# Side-chain recognition between a minibinder and a PE domain-containing protein

The target is a PE domain-containing protein from Mycobacteriales.

Target sequence: MSENQLAVDPSQLRSSAAQLDALAERLETTLSTHVPGLQVPASGIDEVSVRAADTFNSVADGFGADAGDAARELRKIAAVLRLQANSFGRAEDTNTTTFLA

Starting binder sequence: SNPAAIAEIKKRLAQLGLILSVLSEAVAVIRANPDSIDPDSPIVKGLKKSLLKIAGLFKILEDEAEDEGDDASERVAKASKELARSLADQLN

This is the structural model for those sequences.
């Protein structure tokens, strides 16, 4: 809302970045554990009777990649927060209003 | 109804639910940093895209649960779909 009168707290930015990295790790662990179930259906499903499962699996192939991209996006956001924290921590009193790019 | 199909629906709901839970927490962290994270950035737009895609998967599972007569799974899928859409809206 108000620009630059809030000195952004570098330690709070780093805490948020750590939270996002931890969440990205949880997401990657979940994907690694369940990728066969998301992208390749369990072969124990009755192939003839599970054409509805084929519809889900067709859409889910792309989702596995998109969920991996989500983990990368979380890490990119964490990196942005860290860059902003570093900028404030090193050059905080340069009288600069900073938007992280 | 097909018991194997119902078991698969429940398994996929559980898997997607874990992912949605992580994304929900991520949205909360992003929203806690409004001065530092531009909602129009490609990074935030990518997260929104992932939320809308997972909502689509919950929609498919909602329809499959309905077809199998699994009311409990249908309700979980519907609620999860709506949460994913709400989270995407919160990133605007």

All structures and outcomes described here are computed predictions, and none has been measured in an experiment.

## 1. Ala26 to Arg

Ala26, in the binder's first helix, rests against target Leu74. With arginine in its place, the candidate underperforms the starting design in silico by a wide margin. No reliable pose emerges, so the cause can only be inferred: a long, charged side chain probably suits this nonpolar spot poorly.

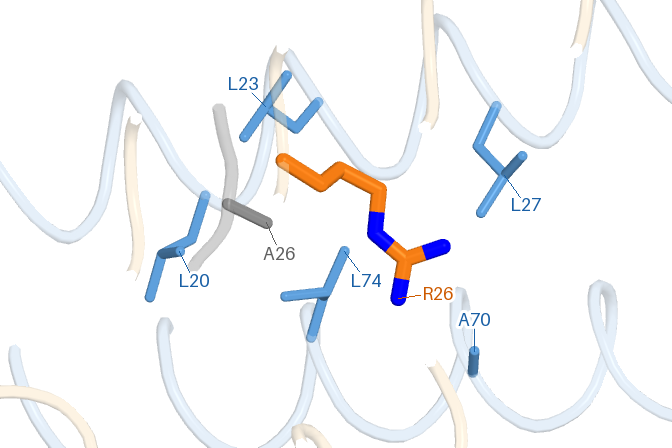
Ala26 to Arg near target Leu23, Ala70 and Leu74, with the old side chain gray, the new one orange and target residues blue. Throughout, dashed lines are the polar contacts of just the one model drawn; some don't hold up in repeat predictions, and the text doesn't count them.

## 2. Ala26 to Tyr

The same alanine beside target Leu74 becomes tyrosine. The predicted effect is negative. Tyrosine touches target Leu23, Leu27, Ala70 and Leu74 and hydrogen-bonds to the Ala70 backbone, but binder Asn33 loses its hydrogen bond to target Ser16. Accommodating the rigid, polar-tipped ring may cost more than its contacts repay.

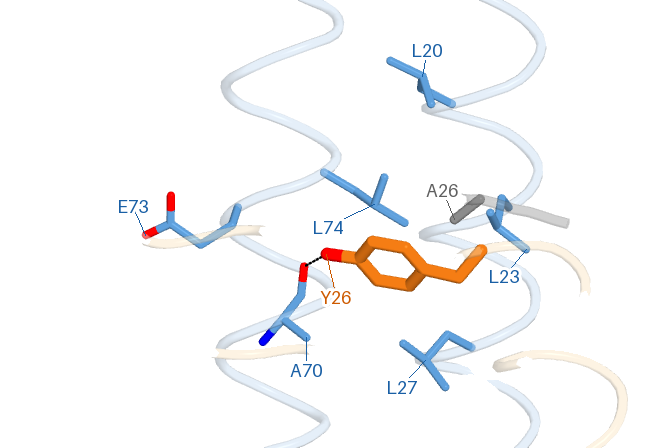
Ala26 to Tyr among target Leu23, Leu27, Ala70 and Leu74.

## 3. Leu23 to Thr

The binder's Leu23, which lies against target Leu27, changes to threonine. This candidate is inferior by the score, and the starting design remains the running best. Threonine makes no lasting target contact, presumably because it is too short and polar to replace a leucine pairing.

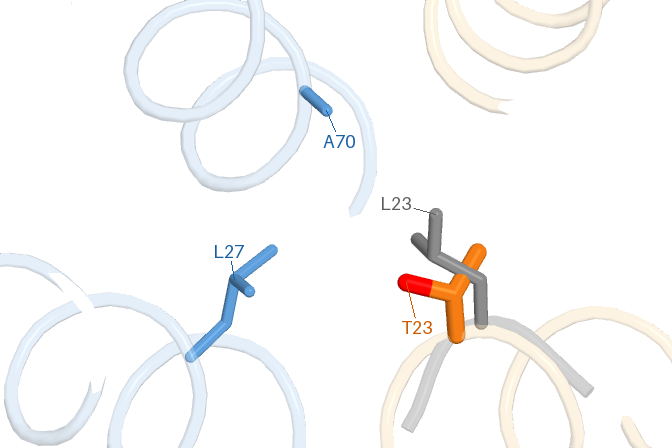
Binder Leu23 to Thr beside target Leu27 and Ala70.

## 4. Ala26 to Arg and Glu64 to Asp

Arginine again replaces the alanine facing target Leu74, while Glu64, a second-helix residue touching target Ala52, shortens to aspartate. The pair is expected to reduce affinity sharply. The binder cannot be placed with confidence. Arginine is similarly damaging alone and could account for the result, leaving the aspartate's effect unknown.

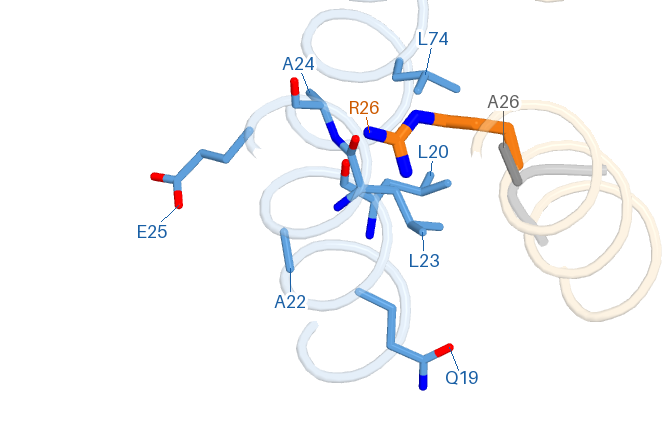
Ala26 to Arg, laid onto the earlier design's pose, near target Leu20, Leu23 and Leu74.

## 5. Ser24 to Ala

Ser24, a first-helix residue with no persistent target partner, becomes alanine. The candidate ties with the running best in silico and is not kept. Alanine also stays clear of the target, suggesting that the hydroxyl contributes little to recognition.

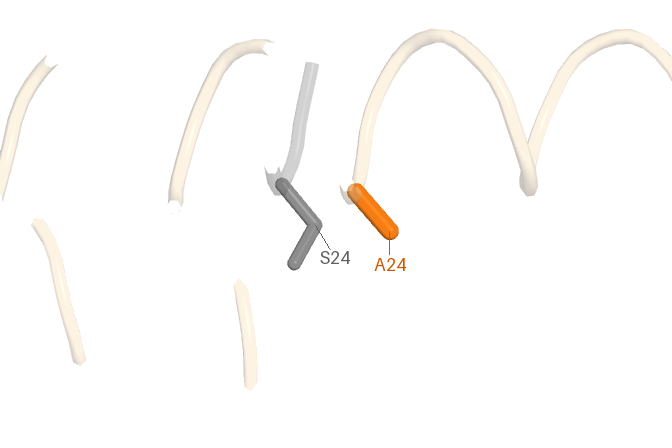
Ser24 to Ala, with no target residue near enough to draw.

## 6. Glu25 to His and Ile37 to Val

Binder Glu25 touches target Leu23 and forms a salt bridge with target Arg26, while Ile37, in a binder loop, meets target Ile77 and Leu81. Changing them to histidine and valine has a neutral predicted effect, and neither is retained. The salt bridge and the Leu81 contact disappear, so both seem dispensable here.

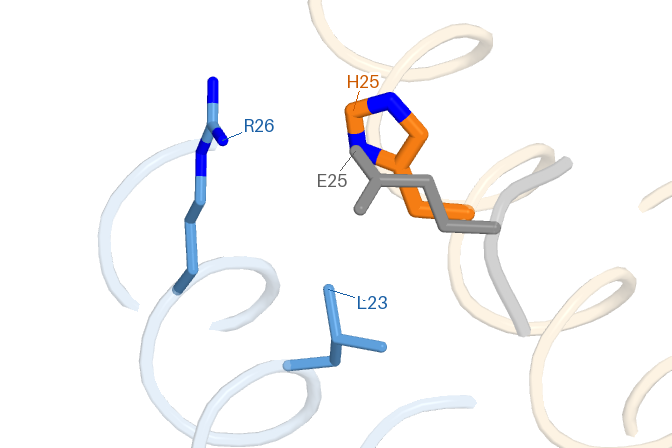
Glu25 to His beside target Leu23 and Arg26.

## 7. Leu18 to Asn and Ile19 to Phe

Two first-helix neighbors change: Leu18, which grazes target Thr30 and His34, and Ile19, which contacts target Phe63. The candidate is equivalent by the score and is set aside. Asparagine only brushes target His34, whereas phenylalanine spreads across target Leu27, Thr30, Leu31, His34, Leu38 and Phe63. The contacts do not explain why this broader packing brings no net gain.

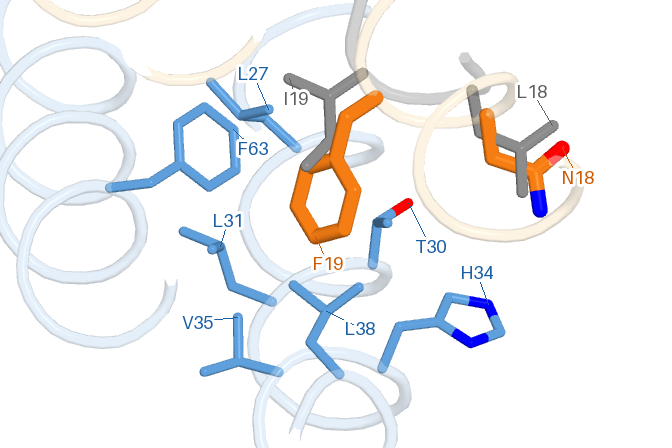
Leu18 to Asn and Ile19 to Phe among target Leu27, Thr30, His34 and Phe63.

## 8. Ala26 to Leu

Leucine replaces the alanine against target Leu74. Predicted affinity hardly moves, so alanine stays. Leucine keeps that contact and adds target Leu23. Compared with arginine and tyrosine, it suggests that the site accepts extra bulk when the side chain is nonpolar and adaptable.

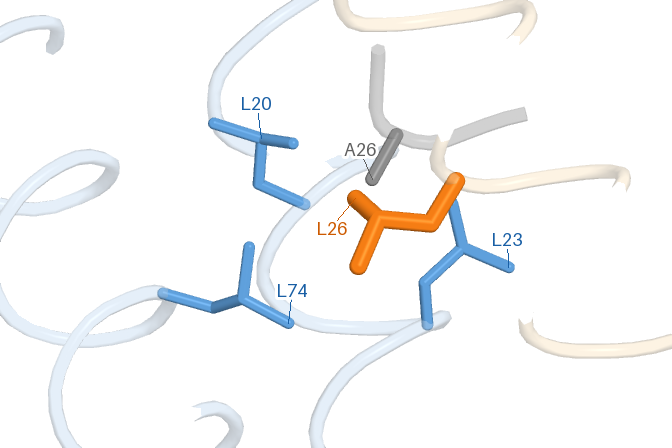
Ala26 to Leu near target Leu20, Leu23 and Leu74.

## 9. Glu25 to Asp and Ile43 to Gln

Glu25, the partner of target Leu23 and Arg26, becomes aspartate, and second-helix Ile43, lying against target Glu73, Lys76 and Ile77, becomes glutamine. The candidate far outperforms the starting design in silico and becomes the running best.

Aspartate preserves both the packing and the salt bridge. Glutamine keeps isoleucine's neighbors and adds a hydrogen bond to target Glu73. An amide plausibly suits this charged patch better than a hydrocarbon, although this comparison cannot separate the two mutations.

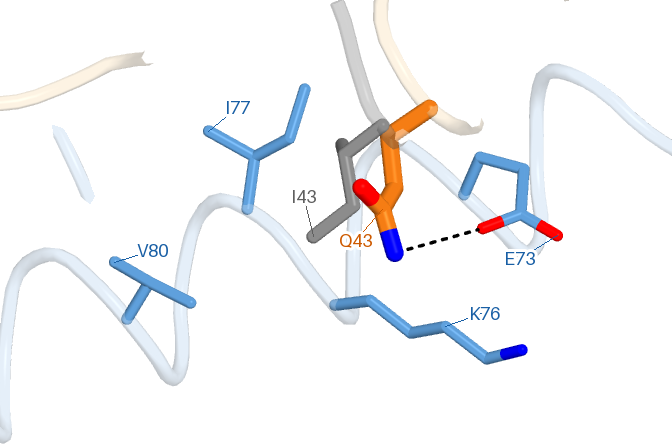
Ile43 to Gln beside target Glu73, Lys76 and Ile77.

## 10. Leu16 to Gly

First-helix Leu16, in contact with target Leu38, is exchanged for glycine. The predicted effect is positive, and the mutation joins the running best.

Glycine merely skims target Phe63, but the pose shifts, bringing binder Ala5, Glu8 and Ile9 onto target Phe56. Binder Leu18, Gln43 and Lys49 lose their packing against target His34, Glu73 and Asp66, respectively. Although glycine usually destabilizes helices, removing the side chain may let the start of this helix settle against the target.

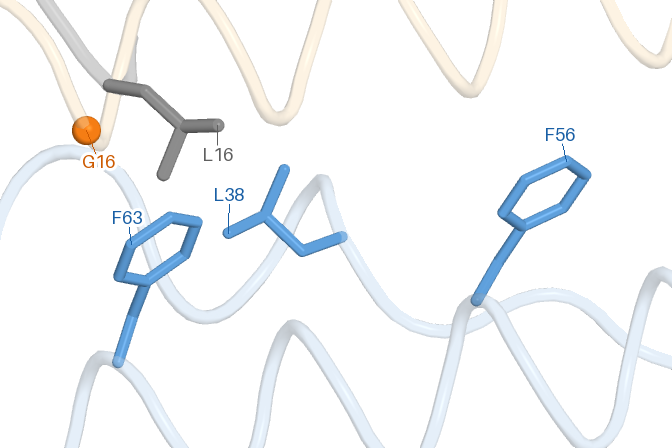
Leu16 to Gly near target Leu38, Phe56 and Phe63.

## 11. Asp25 to Glu

Asp25, which touches target Leu23 and pairs with target Arg26, reverts to glutamate. No appreciable change in affinity is expected, and aspartate remains. Glutamate makes the same contacts, so either acid appears to serve. This points to binder Gln43 as the likely source of the gain in candidate 9, though the pose has since moved.

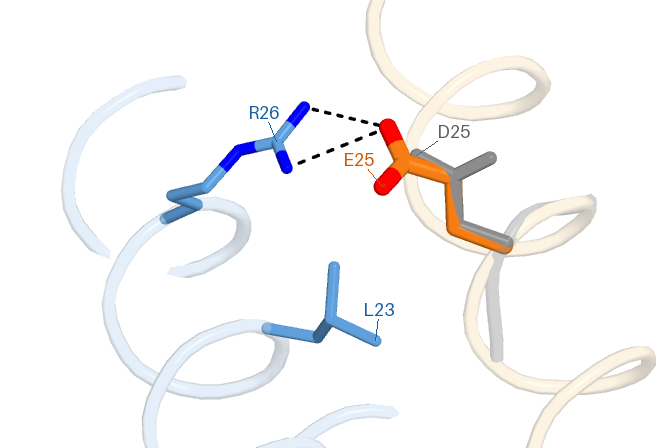
Asp25 to Glu beside target Leu23 and Arg26.

## 12. Lys10 to Ala and Ser50 to Ala

Alanine replaces both Lys10, which has no regular target contact, and second-helix Ser50, which sits against target Ala70. In silico the candidate matches the running best without displacing it. Binder Ala50 holds the same contact, while a few others rearrange elsewhere. A small side chain seems sufficient there, with or without a hydroxyl.

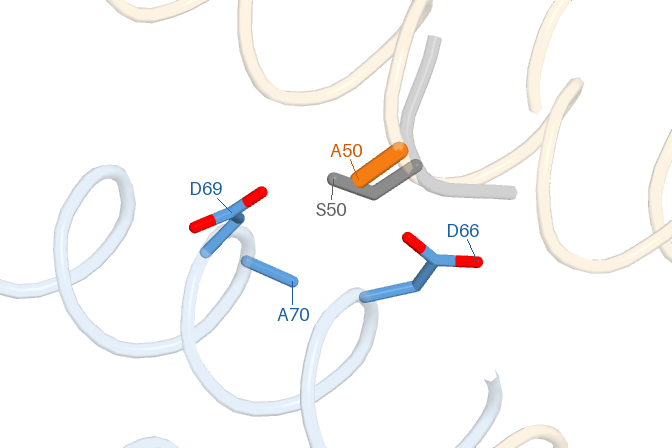
Ser50 to Ala near target Asp66, Asp69 and Ala70.

## 13. Val29 to Ile

Val29, late in the first helix and nestled against target Ser16, Gln19 and Leu20, becomes isoleucine. The two designs are about level by the score, so valine stays. Isoleucine meets the same residues, and its extra carbon apparently finds nothing useful to fill.

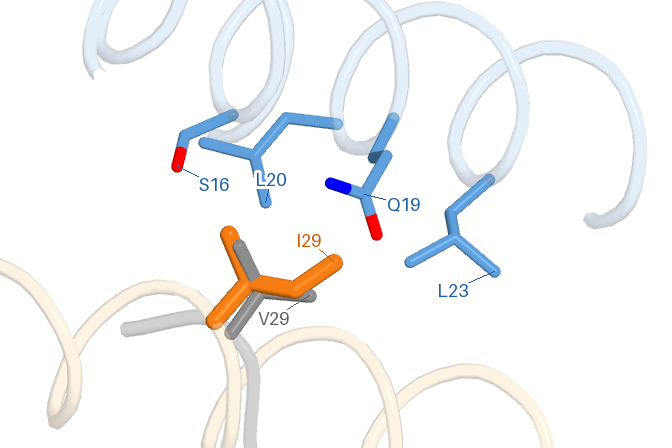
Val29 to Ile against target Ser16, Gln19 and Leu20.

## 14. Gln15 to Val

First-helix Gln15, which leans on target His34 and Leu38, changes to valine. The mutation is expected to enhance affinity and is carried into the running best. Valine keeps both partners, and binder Leu18 regains its contact with target His34. A compact hydrocarbon probably fits the ring and the leucine better than a flexible amide does.

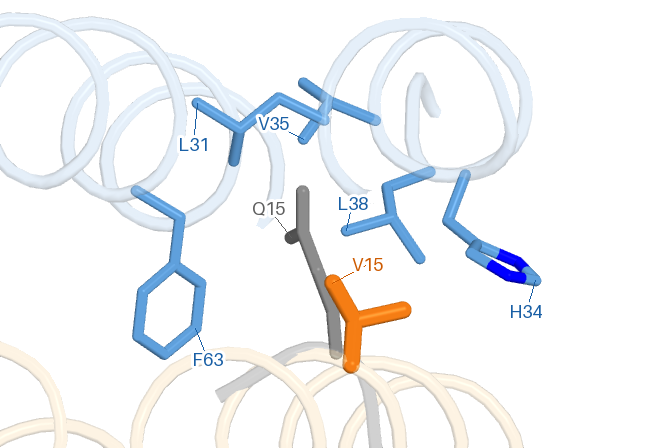
Gln15 to Val near target Leu31, His34 and Leu38.

## 15. Leu18 to Phe

Leu18, now resting on target Thr30 and His34, becomes phenylalanine. The predicted effect is negligible, and leucine is retained. The ring makes only glancing contact with target Thr30, which suggests that close packing at this position matters little.

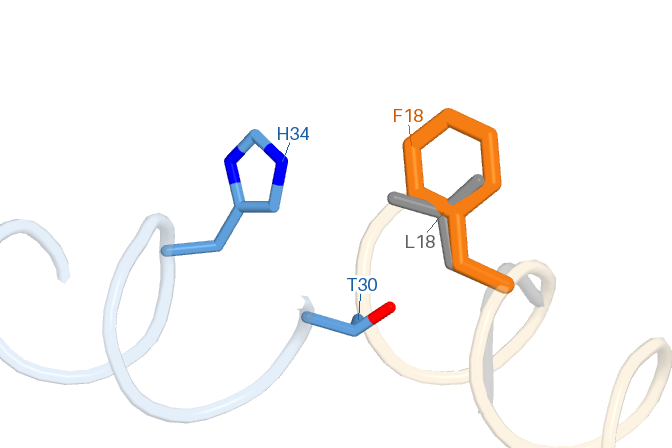
Leu18 to Phe beside target Thr30 and His34.

## 16. Leu18 to Glu

Glutamate takes the place of the same leucine against target Thr30 and His34. This candidate performs much like the running best in silico and is not adopted. Only the Thr30 contact survives. Tolerance of both a ring and a charge fits a partly exposed position at the rim of the interface.

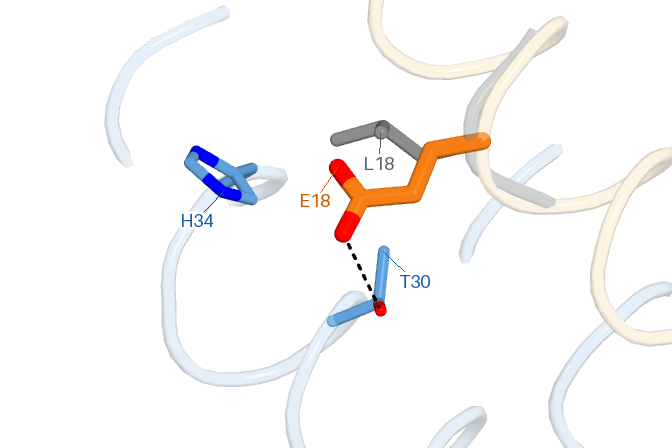
Leu18 to Glu beside target Thr30 and His34.

## 17. Asp35 to Trp

Asp35, a binder loop residue without a stable target contact, becomes tryptophan. Expected affinity is essentially unchanged, so aspartate stays. The indole reaches target Leu6, but a contact so near the chain's end may be too exposed or mobile to help.

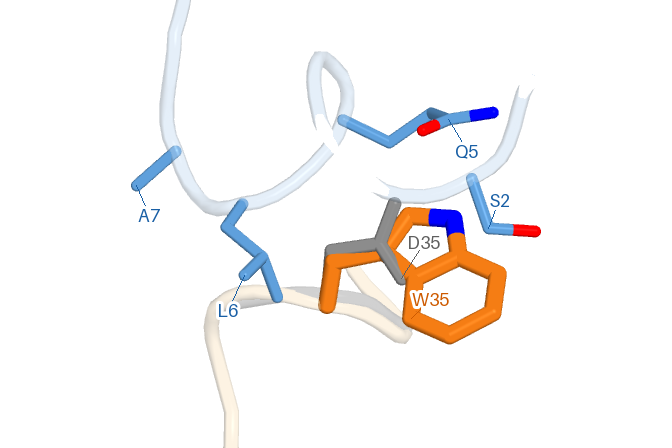
Asp35 to Trp near target Ser2, Gln5, Leu6 and Ala7.

## 18. Leu57 to Val and Phe58 to Leu

In the second helix, Leu57 covers target Val59, Gly62 and Phe63, and binder Phe58 also meets target Phe63. With valine and leucine in their places, the candidate is comparable by the score, and the running best stands. Both smaller residues keep their partners, although binder Glu64 loses touch with target Phe56. Nonpolar character may matter more here than exact size.

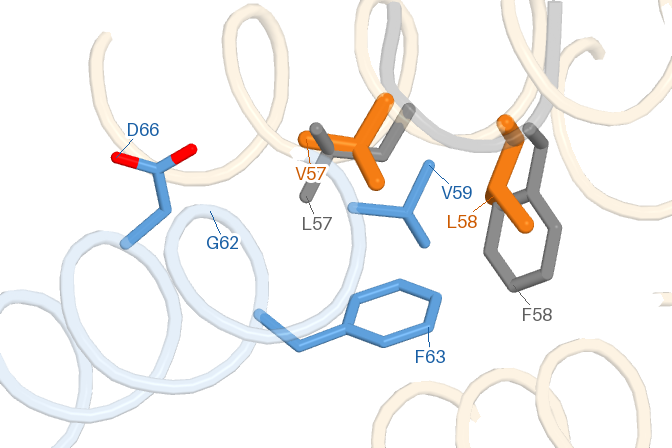
Leu57 to Val and Phe58 to Leu against target Val59, Gly62 and Phe63.

## The resulting design and the target's preferences

Candidate 14 is the best overall, far superior to the start by the score and with a confidently predicted interface. It carries Gln15 to Val, Leu16 to Gly, Glu25 to Asp and Ile43 to Gln.

Final binder sequence: SNPAAIAEIKKRLAVGGLILSVLSDAVAVIRANPDSIDPDSPQVKGLKKSLLKIAGLFKILEDEAEDEGDDASERVAKASKELARSLADQLN

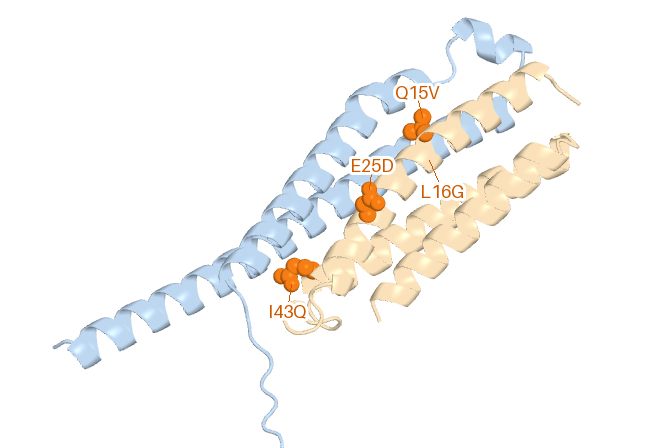
The whole final complex, with the target pale blue, the binder pale orange and side chains that differ from the start as orange spheres.

The predictions favor two helices presenting a broad nonpolar face. Binder Ile19, Val22, Leu23, Ala26, Val29 and Ile30 cover a strip that includes target Leu20, Leu23, Leu27, Leu74 and Ile77, while binder Leu57, Phe58 and Leu61 gather around target Val59 and Phe63. They also favor compact valine at binder position 15 and glycine at 16, with the start of the first helix lying on target Phe56.

Polar groups appear best placed along the edges: glutamine at binder position 43 beside target Lys76, although its hydrogen bond to target Glu73 is absent from the final model, and either acid at binder position 25 opposite target Arg26, where the salt bridge seems optional. Binder positions 18, 24 and 35 tolerate the substitutions tried. The changes to avoid, by these predictions, are arginine or tyrosine at binder position 26, where alanine or leucine fits, and short, polar threonine in place of binder Leu23.